# Fitting an antibody to a Kazal domain

How can an antibody grip a small, acidic surface that mixes oily side chains with exposed backbone? It must cover the nonpolar groups while replacing the hydrogen bonds that polar groups make with water. The target here is a Kazal domain protein from the FCB group of bacteria.

Target sequence: MYLFCFTTLLGCTSNDEKVTKGCIDPNLIDENAICTEEYFPVCGCDGIVYSNACKASSAGVISYSDGICD

Starting antibody Fv: VH: QVQLVQSGGEVKKPGASVKVSCKASGYTLTNTLISWVRQAPGQGLEWMGWITDVPGGAKYAQKVQGRVSMTIDTHTSTANMELRSLRSDDTAVYYCAKWPLPTPDSPYVKPEVVWGQGTTVTVSS VL: DVVMTQSPLSLPVTLGQPASISCRSSQSLLDSNGIHKLSWFQQRPGQSPRRLIYKVSNRDSGVPDRFSGSGSGTDFTLKISRVEAEDVGVYYCMQILNYPWTFGGGTKVEIK

The predicted pose of the binder on its target:
Amino acid sequence: MYLFCFTTLLGCTSNDEKVTKGCIDPNLIDENAICTEEYFPVCGCDGIVYSNACKASSAGVISYSDGICD
Amino acid sequence: QVQLVQSGGEVKKPGASVKVSCKASGYTLTNTLISWVRQAPGQGLEWMGWITDVPGGAKYAQKVQGRVSMTIDTHTSTANMELRSLRSDDTAVYYCAKWPLPTPDSPYVKPEVVWGQGTTVTVSS
Amino acid sequence: DVVMTQSPLSLPVTLGQPASISCRSSQSLLDSNGIHKLSWFQQRPGQSPRRLIYKVSNRDSGVPDRFSGSGSGTDFTLKISRVEAEDVGVYYCMQILNYPWTFGGGTKVEIK
Repeated sequence: MYLFCFTTLLGCTSNDEKVTKGCIDPNLIDENAICTEEYFPVCGCDGIVYSNACKASSAGVISYSDGICD
Repeated sequence: QVQLVQSGGEVKKPGASVKVSCKASGYTLTNTLISWVRQAPGQGLEWMGWITDVPGGAKYAQKVQGRVSMTIDTHTSTANMELRSLRSDDTAVYYCAKWPLPTPDSPYVKPEVVWGQGTTVTVSS
Repeated sequence: DVVMTQSPLSLPVTLGQPASISCRSSQSLLDSNGIHKLSWFQQRPGQSPRRLIYKVSNRDSGVPDRFSGSGSGTDFTLKISRVEAEDVGVYYCMQILNYPWTFGGGTKVEIK
């Protein structure tokens, strides 16, 4: 997955592995979601560890894997 | 800059318990994941589990499930691992390791695993 | 458990020459995000382990660029482009896709 930064001609290249284009779907963001506070960590496609799948989904993350990010 | 300093080596008899401490300097243990890994003499590395502080959680390797407890004390910046009902095959060097944990509140972390110096636990009759 | 198999067990190398270490996992290390959760560690004699590579090919902070990783699925390789005296030690691959996290058995690199 590649990041493209359309706001600068010099800034964004394939070297920025921590930023993921297309991982966050704004239509999936749910600011009012009620999630448990249980810790079952998932690694989002954005490279961020969410404390559980509900919190990842509510942040608009389109895919995540069980466990922490590497 | 983070350093992890572990407690000193221990000699134990079978059936006893051991508690290995892992103290962070230059860093608090909030928003962190501490993994415990052991290495028997002349052998490779074996993962024992991890513990987090916020939100708190732990995961133990099945091989040691039921005999191991891990804690983090943020007031003293110390992680502890206790292994109970010791057997001779628990003789090993025990390491703590801090893993990078990018979260929504702290999304950029240095890609680095920081290791303690190791604690030798010898279990013998 | 995911079994991680390394070869060779022992790797004598000449200073300044390349070295290559193989790691094979008993199942794919590809996660649902398309990322392989495979890391490489170095343990110098008498020292704690040190992570060199994460996510197959990304160097950890402070790791020299003579270390590189490659591979996919179940087959992975660590390469040292020009071996230096300080590279002596045991190298381990590790997976964190499935619990328990597991290491390979190690490859001892030594200077001949």

Every structure and binding effect described here, however plausible, is a computed prediction rather than a measurement. Numbering is sequential along each chain. Antibody residues carry VH or VL, and unprefixed residues belong to the target. Each variant is built on and compared with the incumbent, the best design so far.

## The Y39 patch and CDR-L1

Problem: Assess whether VH P55S + VH G57A is likely to gain or lose affinity.

Solution: Likely to gain, and it becomes the incumbent. Both CDR-H2 positions go from grazing Y39 to packing against it, suggesting that small side chains fit around this ring, though their contributions cannot be separated. VL S32 also trades a hydrogen bond to the Y64 backbone for packing on S65.

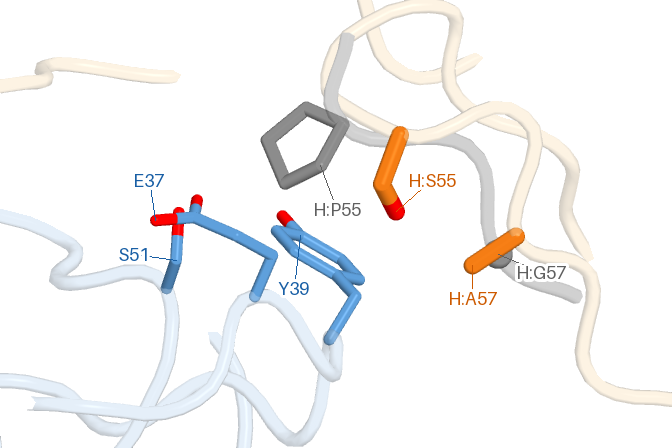
VH P55S + VH G57A near E37, Y39 and S51, with old side chains gray, new ones orange and target residues blue. These views use one predicted model apiece and draw its polar contacts as dashes; some don't hold up in repeat predictions, and the text doesn't count them.

Problem: Predict the consequence of VH P107Y + VL N33G for target engagement.

Solution: Probably far weaker engagement, with no reliable pose. VH P107 only brushes I48, but VL N33 hydrogen-bonds to S63 and the C43 and Y64 backbones and packs on C45 and Y64. Losing that versatile amide is the likelier cause.

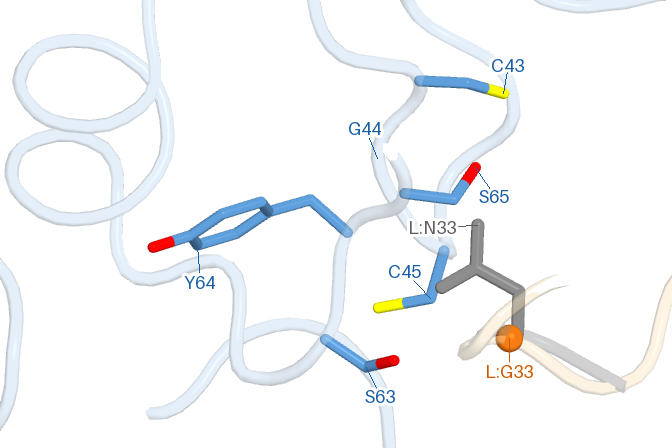
VL N33G overlaid on the incumbent's pose, near C43, C45, S63 and Y64.

Problem: Is VH L33D + VL D31R expected to make the antibody stickier?

Solution: No, far less sticky in the prediction, and its placement is uncertain. Aspartate puts charge where VH L33 covers nonpolar I68, while bulky arginine replaces VL D31, a hydrogen-bond partner of S65. Either could be responsible.

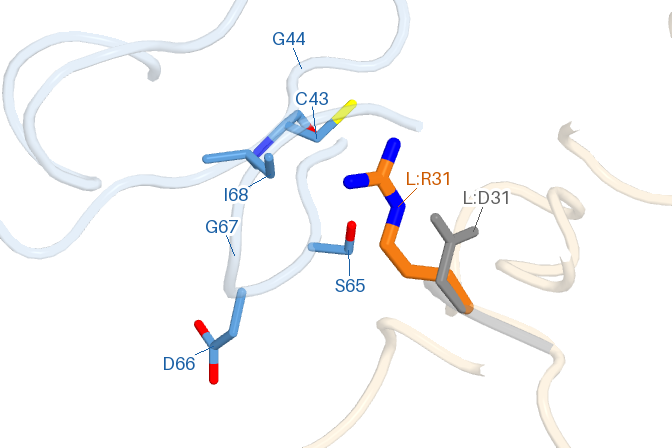
VL D31R overlaid on the incumbent's pose, near S65, D66 and I68.

## CDR-H3 and the surrounding loops

Problem: Is VH P100N + VH P102R predicted to bind more strongly than the incumbent?

Solution: Yes, stronger, and both substitutions carry forward. VH R102 keeps proline's backbone hydrogen bond with V49, adds one to the G47 backbone and packs on I48. Arginine's long stem and hydrogen-donating tip plausibly suit this strand. VH position 100 goes from grazing C69 to no steady contact, but may affect loop shape.

VH W99 also gains packing on I68. The gain comes despite losing VH S55's packing on Y39, VL S39's hydrogen bond to D70 and VL R51's salt bridge with D70.

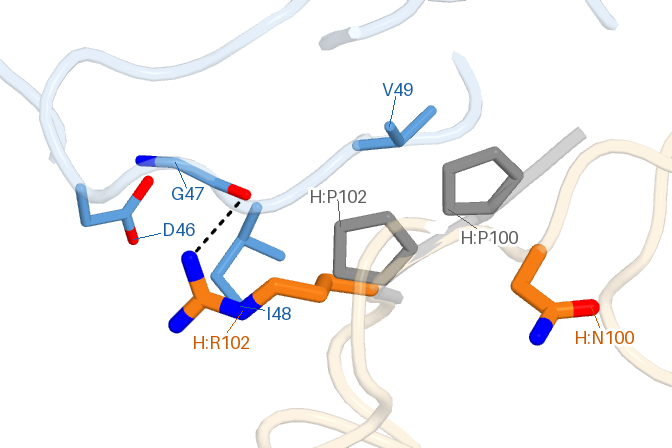
VH P100N + VH P102R beside D46, G47, I48 and V49.

Problem: What is the computed binding verdict on VH R102H + VL I96V?

Solution: Unfavorable: much weaker binding, with no dependable pose. Histidine lacks arginine's reach toward G47, and valine shortens a side chain that packs on I68 and D70. Both changes may contribute.

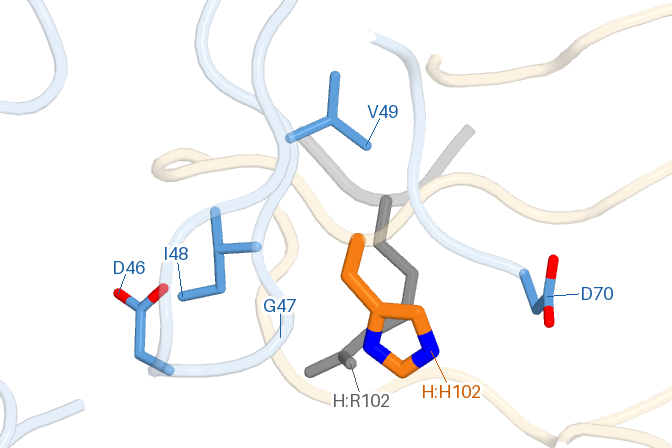
VH R102H with D46, G47, I48, V49 and D70.

Problem: How does modelled binding shift, if at all, with VH P107K + VL N33Y?

Solution: It shifts sharply downward, leaving the complex poorly defined. Tyrosine probably cannot reproduce VL N33's compact bonds to C43 and S63, although replacing VH P107, beside I48, could also disturb CDR-H3.

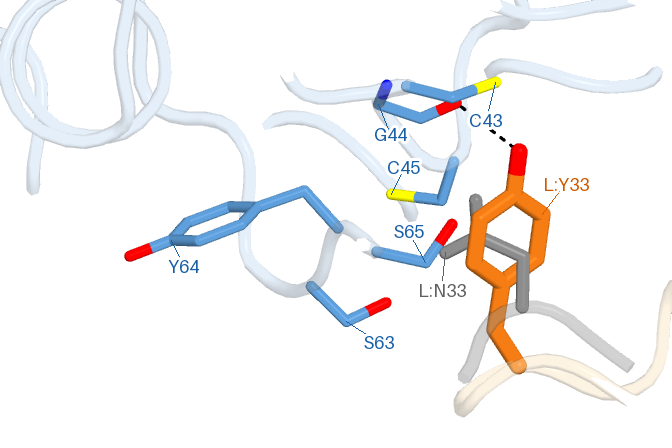
VL N33Y near C43, C45, S63 and Y64.

Problem: Assess whether VH T103S + VL K55T is likely to gain or lose affinity.

Solution: Likely to lose a great deal, and no convincing pose emerges. VH T103 merely skims I48 and V49, whereas VL K55 packs on D70. Removing positive charge beside that acid may matter, but neither substitution is tested alone.

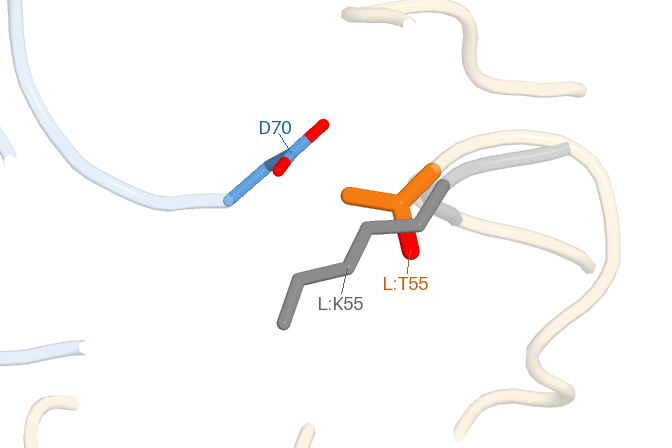
VL K55T overlaid on the incumbent's pose, beside D70.

Problem: Predict the consequence of VH R102F for target engagement.

Solution: Probably far weaker engagement, without a trustworthy pose. Phenylalanine cannot make arginine's hydrogen bond to G47. Yet proline supports a pose without that bond, so the ring's bulk may also be at fault.

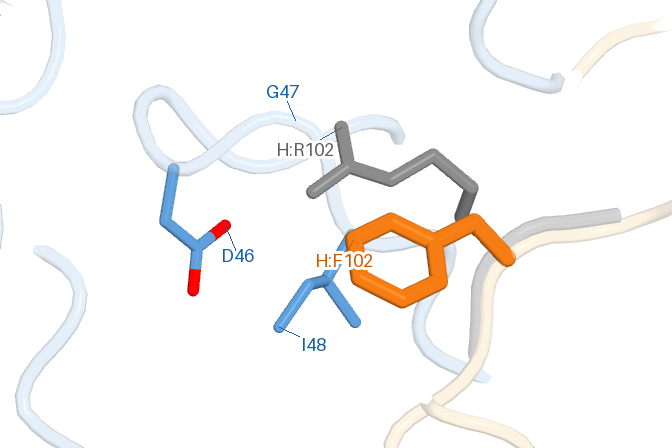
VH R102F beside D46, G47 and I48.

Problem: Is VL D31S + VL N33R expected to make the antibody stickier?

Solution: No, much less sticky by prediction, with no settled placement. The pair alters CDR-L1's hydrogen-bond partners for S65, S63 and C43 at once. Glycine, tyrosine and arginine at VL 33 all accompany large losses, suggesting a need for asparagine, though each comes with another substitution.

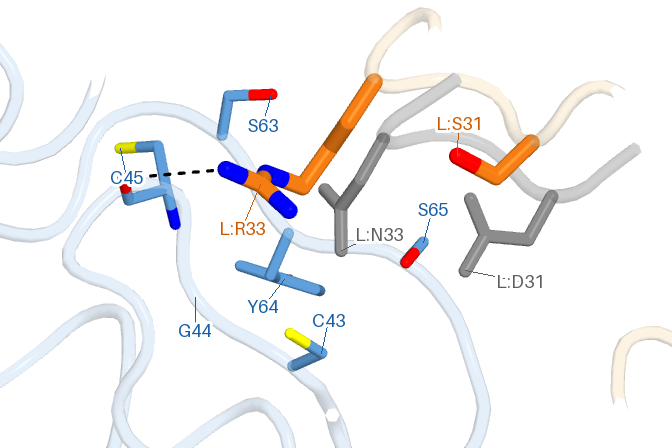
VL D31S + VL N33R near C43, S63, Y64 and S65.

Problem: Is VH S55K + VH R102P predicted to bind more strongly than the incumbent?

Solution: No, weaker. Lysine packs on E37, which serine only grazes. Proline retains the backbone bond with V49 but gives up the G47 bond and I48 packing, which probably outweighs the new contact.

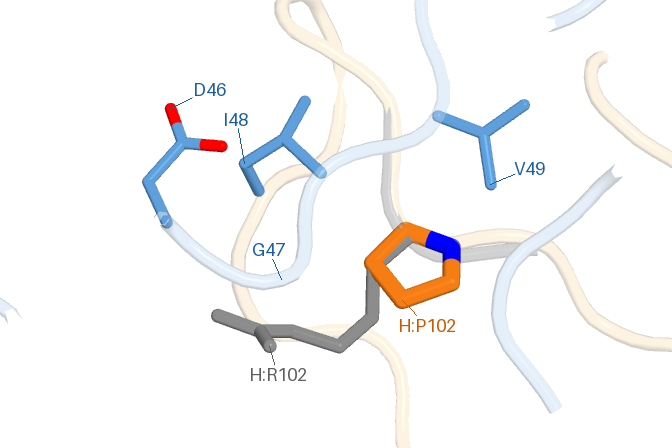
VH R102P beside D46, G47, I48 and V49.

## Around I68, P41 and Y39

Problem: What is the computed binding verdict on VH L101I + VH P111I?

Solution: Unfavorable: weaker binding. VH 101 still packs on V49 and I68, and VH 111 stays marginal to D70. However, VH R102 loses its G47 bond and I48 packing, suggesting that the loop has shifted.

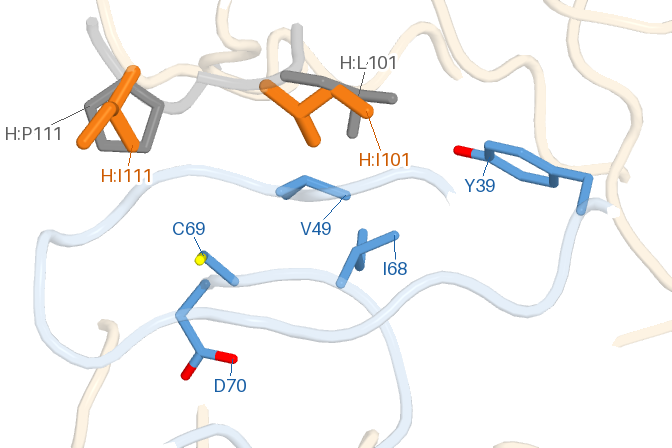
VH L101I + VH P111I with Y39, V49, I68, C69 and D70.

Problem: How does modelled binding shift, if at all, with VH W50F + VH T103E?

Solution: It shifts far downward, and the pose becomes unreliable. Phenylalanine offers less surface than the tryptophan packed on Y39 and P41. Glutamate brings negative charge near I48 and V49 on an already acidic target. Either might hurt.

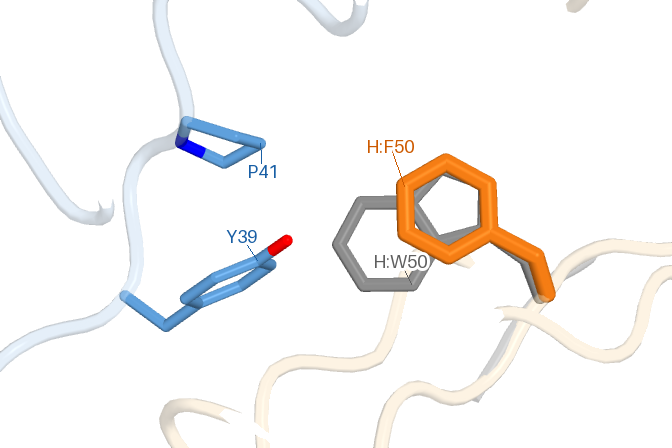
VH W50F overlaid on the incumbent's pose, beside Y39 and P41.

Problem: Assess whether VL I96L is likely to gain or lose affinity.

Solution: Likely to lose. Both isomers pack on I68 and D70, so the contacts do not explain the difference. Isoleucine's branching may simply fit better.

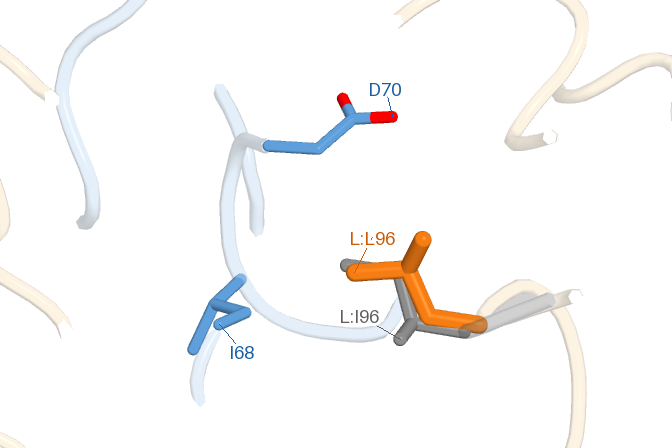
VL I96L beside I68 and D70.

Problem: Predict the consequence of VL S32G + VL S39G for target engagement.

Solution: Probably no real change, so the incumbent stays. VL 32 exchanges packing on S65 for a backbone hydrogen bond to S63, perhaps an even trade. VL 39 gives up only a faint contact with D70.

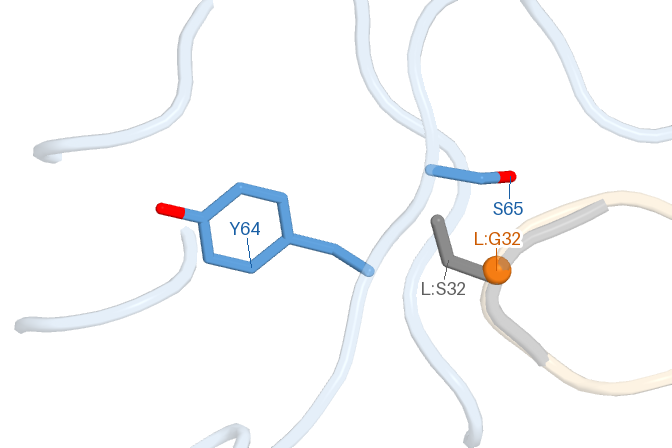
VL S32G beside Y64 and S65.

Problem: Is VH W50Y + VL S32G expected to make the antibody stickier?

Solution: No, the prediction is less sticky. Tyrosine only brushes Y39 and P41, where tryptophan packs, and glycine now just skims S63 and S65. Since VL S32G is tolerated in the preceding pair, the smaller ring is the likelier cause.

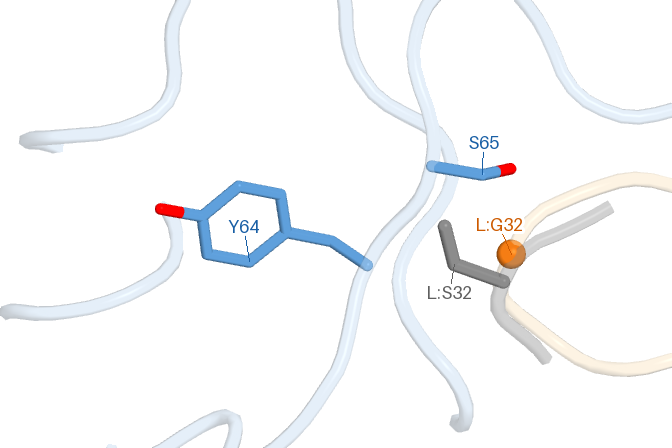
VL S32G, from the variant with VH W50Y, beside Y64 and S65.

Problem: Is VH R102K + VL K37D predicted to bind more strongly than the incumbent?

Solution: No, far weaker, with no credible pose. Lysine keeps the charge at VH 102 but lacks arginine's broad hydrogen-bonding tip. Aspartate cannot donate VL K37's bond to the I68 backbone and may repel D70, so the blame cannot be assigned to one.

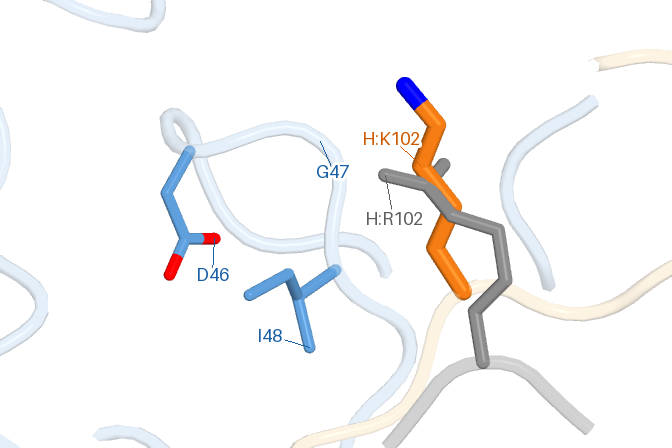
VH R102K beside D46, G47 and I48.

Problem: What is the computed binding verdict on VL D31N + VL S39A?

Solution: Unfavorable: weaker binding. Asparagine preserves the S65 contacts, while alanine loses a slight touch on D70. VL K37 gains a salt bridge with D70, but VL S32 stops packing on S65, and VL N33 loses its C43 bond and C45 packing. Those CDR-L1 losses probably dominate.

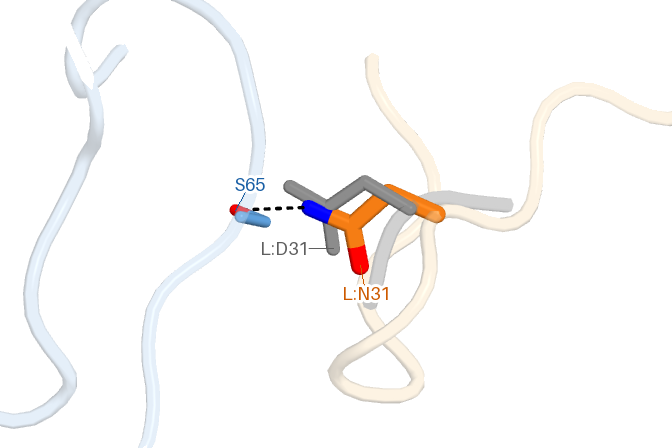
VL D31N beside S65.

Problem: How does modelled binding shift, if at all, with VH T52S?

Solution: It shifts upward, and this variant becomes the incumbent. Serine packs on Y39 just as threonine does, so that contact alone offers no explanation. Removing a methyl group may let CDR-H2 settle closer around the ring.

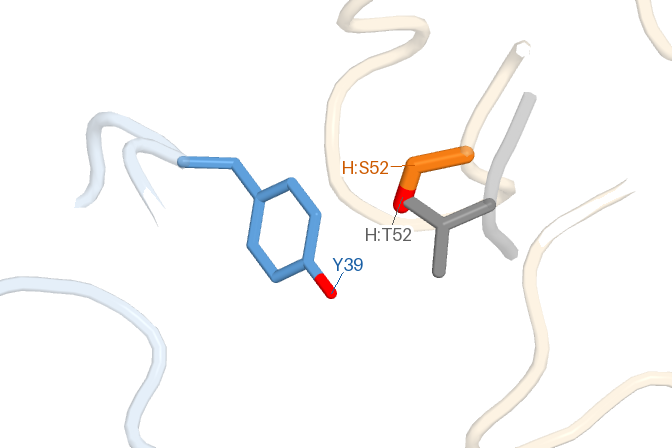
VH T52S beside Y39.

## The whole interface

The best design carries VH T52S + VH P55S + VH G57A + VH P100N + VH P102R, with VL unchanged. It is predicted to bind far better than the starting antibody, with a confidently modelled interface.

Final sequence: VH: QVQLVQSGGEVKKPGASVKVSCKASGYTLTNTLISWVRQAPGQGLEWMGWISDVSGAAKYAQKVQGRVSMTIDTHTSTANMELRSLRSDDTAVYYCAKWNLRTPDSPYVKPEVVWGQGTTVTVSS VL: DVVMTQSPLSLPVTLGQPASISCRSSQSLLDSNGIHKLSWFQQRPGQSPRRLIYKVSNRDSGVPDRFSGSGSGTDFTLKISRVEAEDVGVYYCMQILNYPWTFGGGTKVEIK

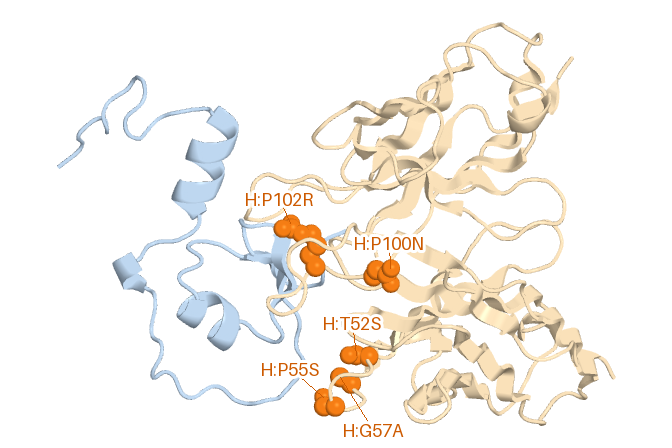
The final complex, with the target pale blue, the antibody pale orange and substituted side chains as orange spheres.

Around Y39 and P41, the predictions favor the broad ring of VH W50 alongside small side chains at VH S52 and VH A57. I68 takes nonpolar cover from VH L33, VH W99, VH L101, VL W101 and VL I96, where even the leucine isomer fares worse.

Exposed target backbone appears to want well-placed hydrogen-bond donors. In the final model, VH R102 bonds to the D46, G47 and V49 backbones while packing on I48. VL N33 reaches the C43, G44 and Y64 backbones as well as S63, and VL D31 and VL K37 bond to S65.

The predictions argue against phenylalanine at VH 102 and, less directly because the substitutions are paired, against replacing VL N33, shrinking VH W50 or placing acids near I68. They favor preserving this packing and hydrogen bonding over pursuing a salt bridge with D70.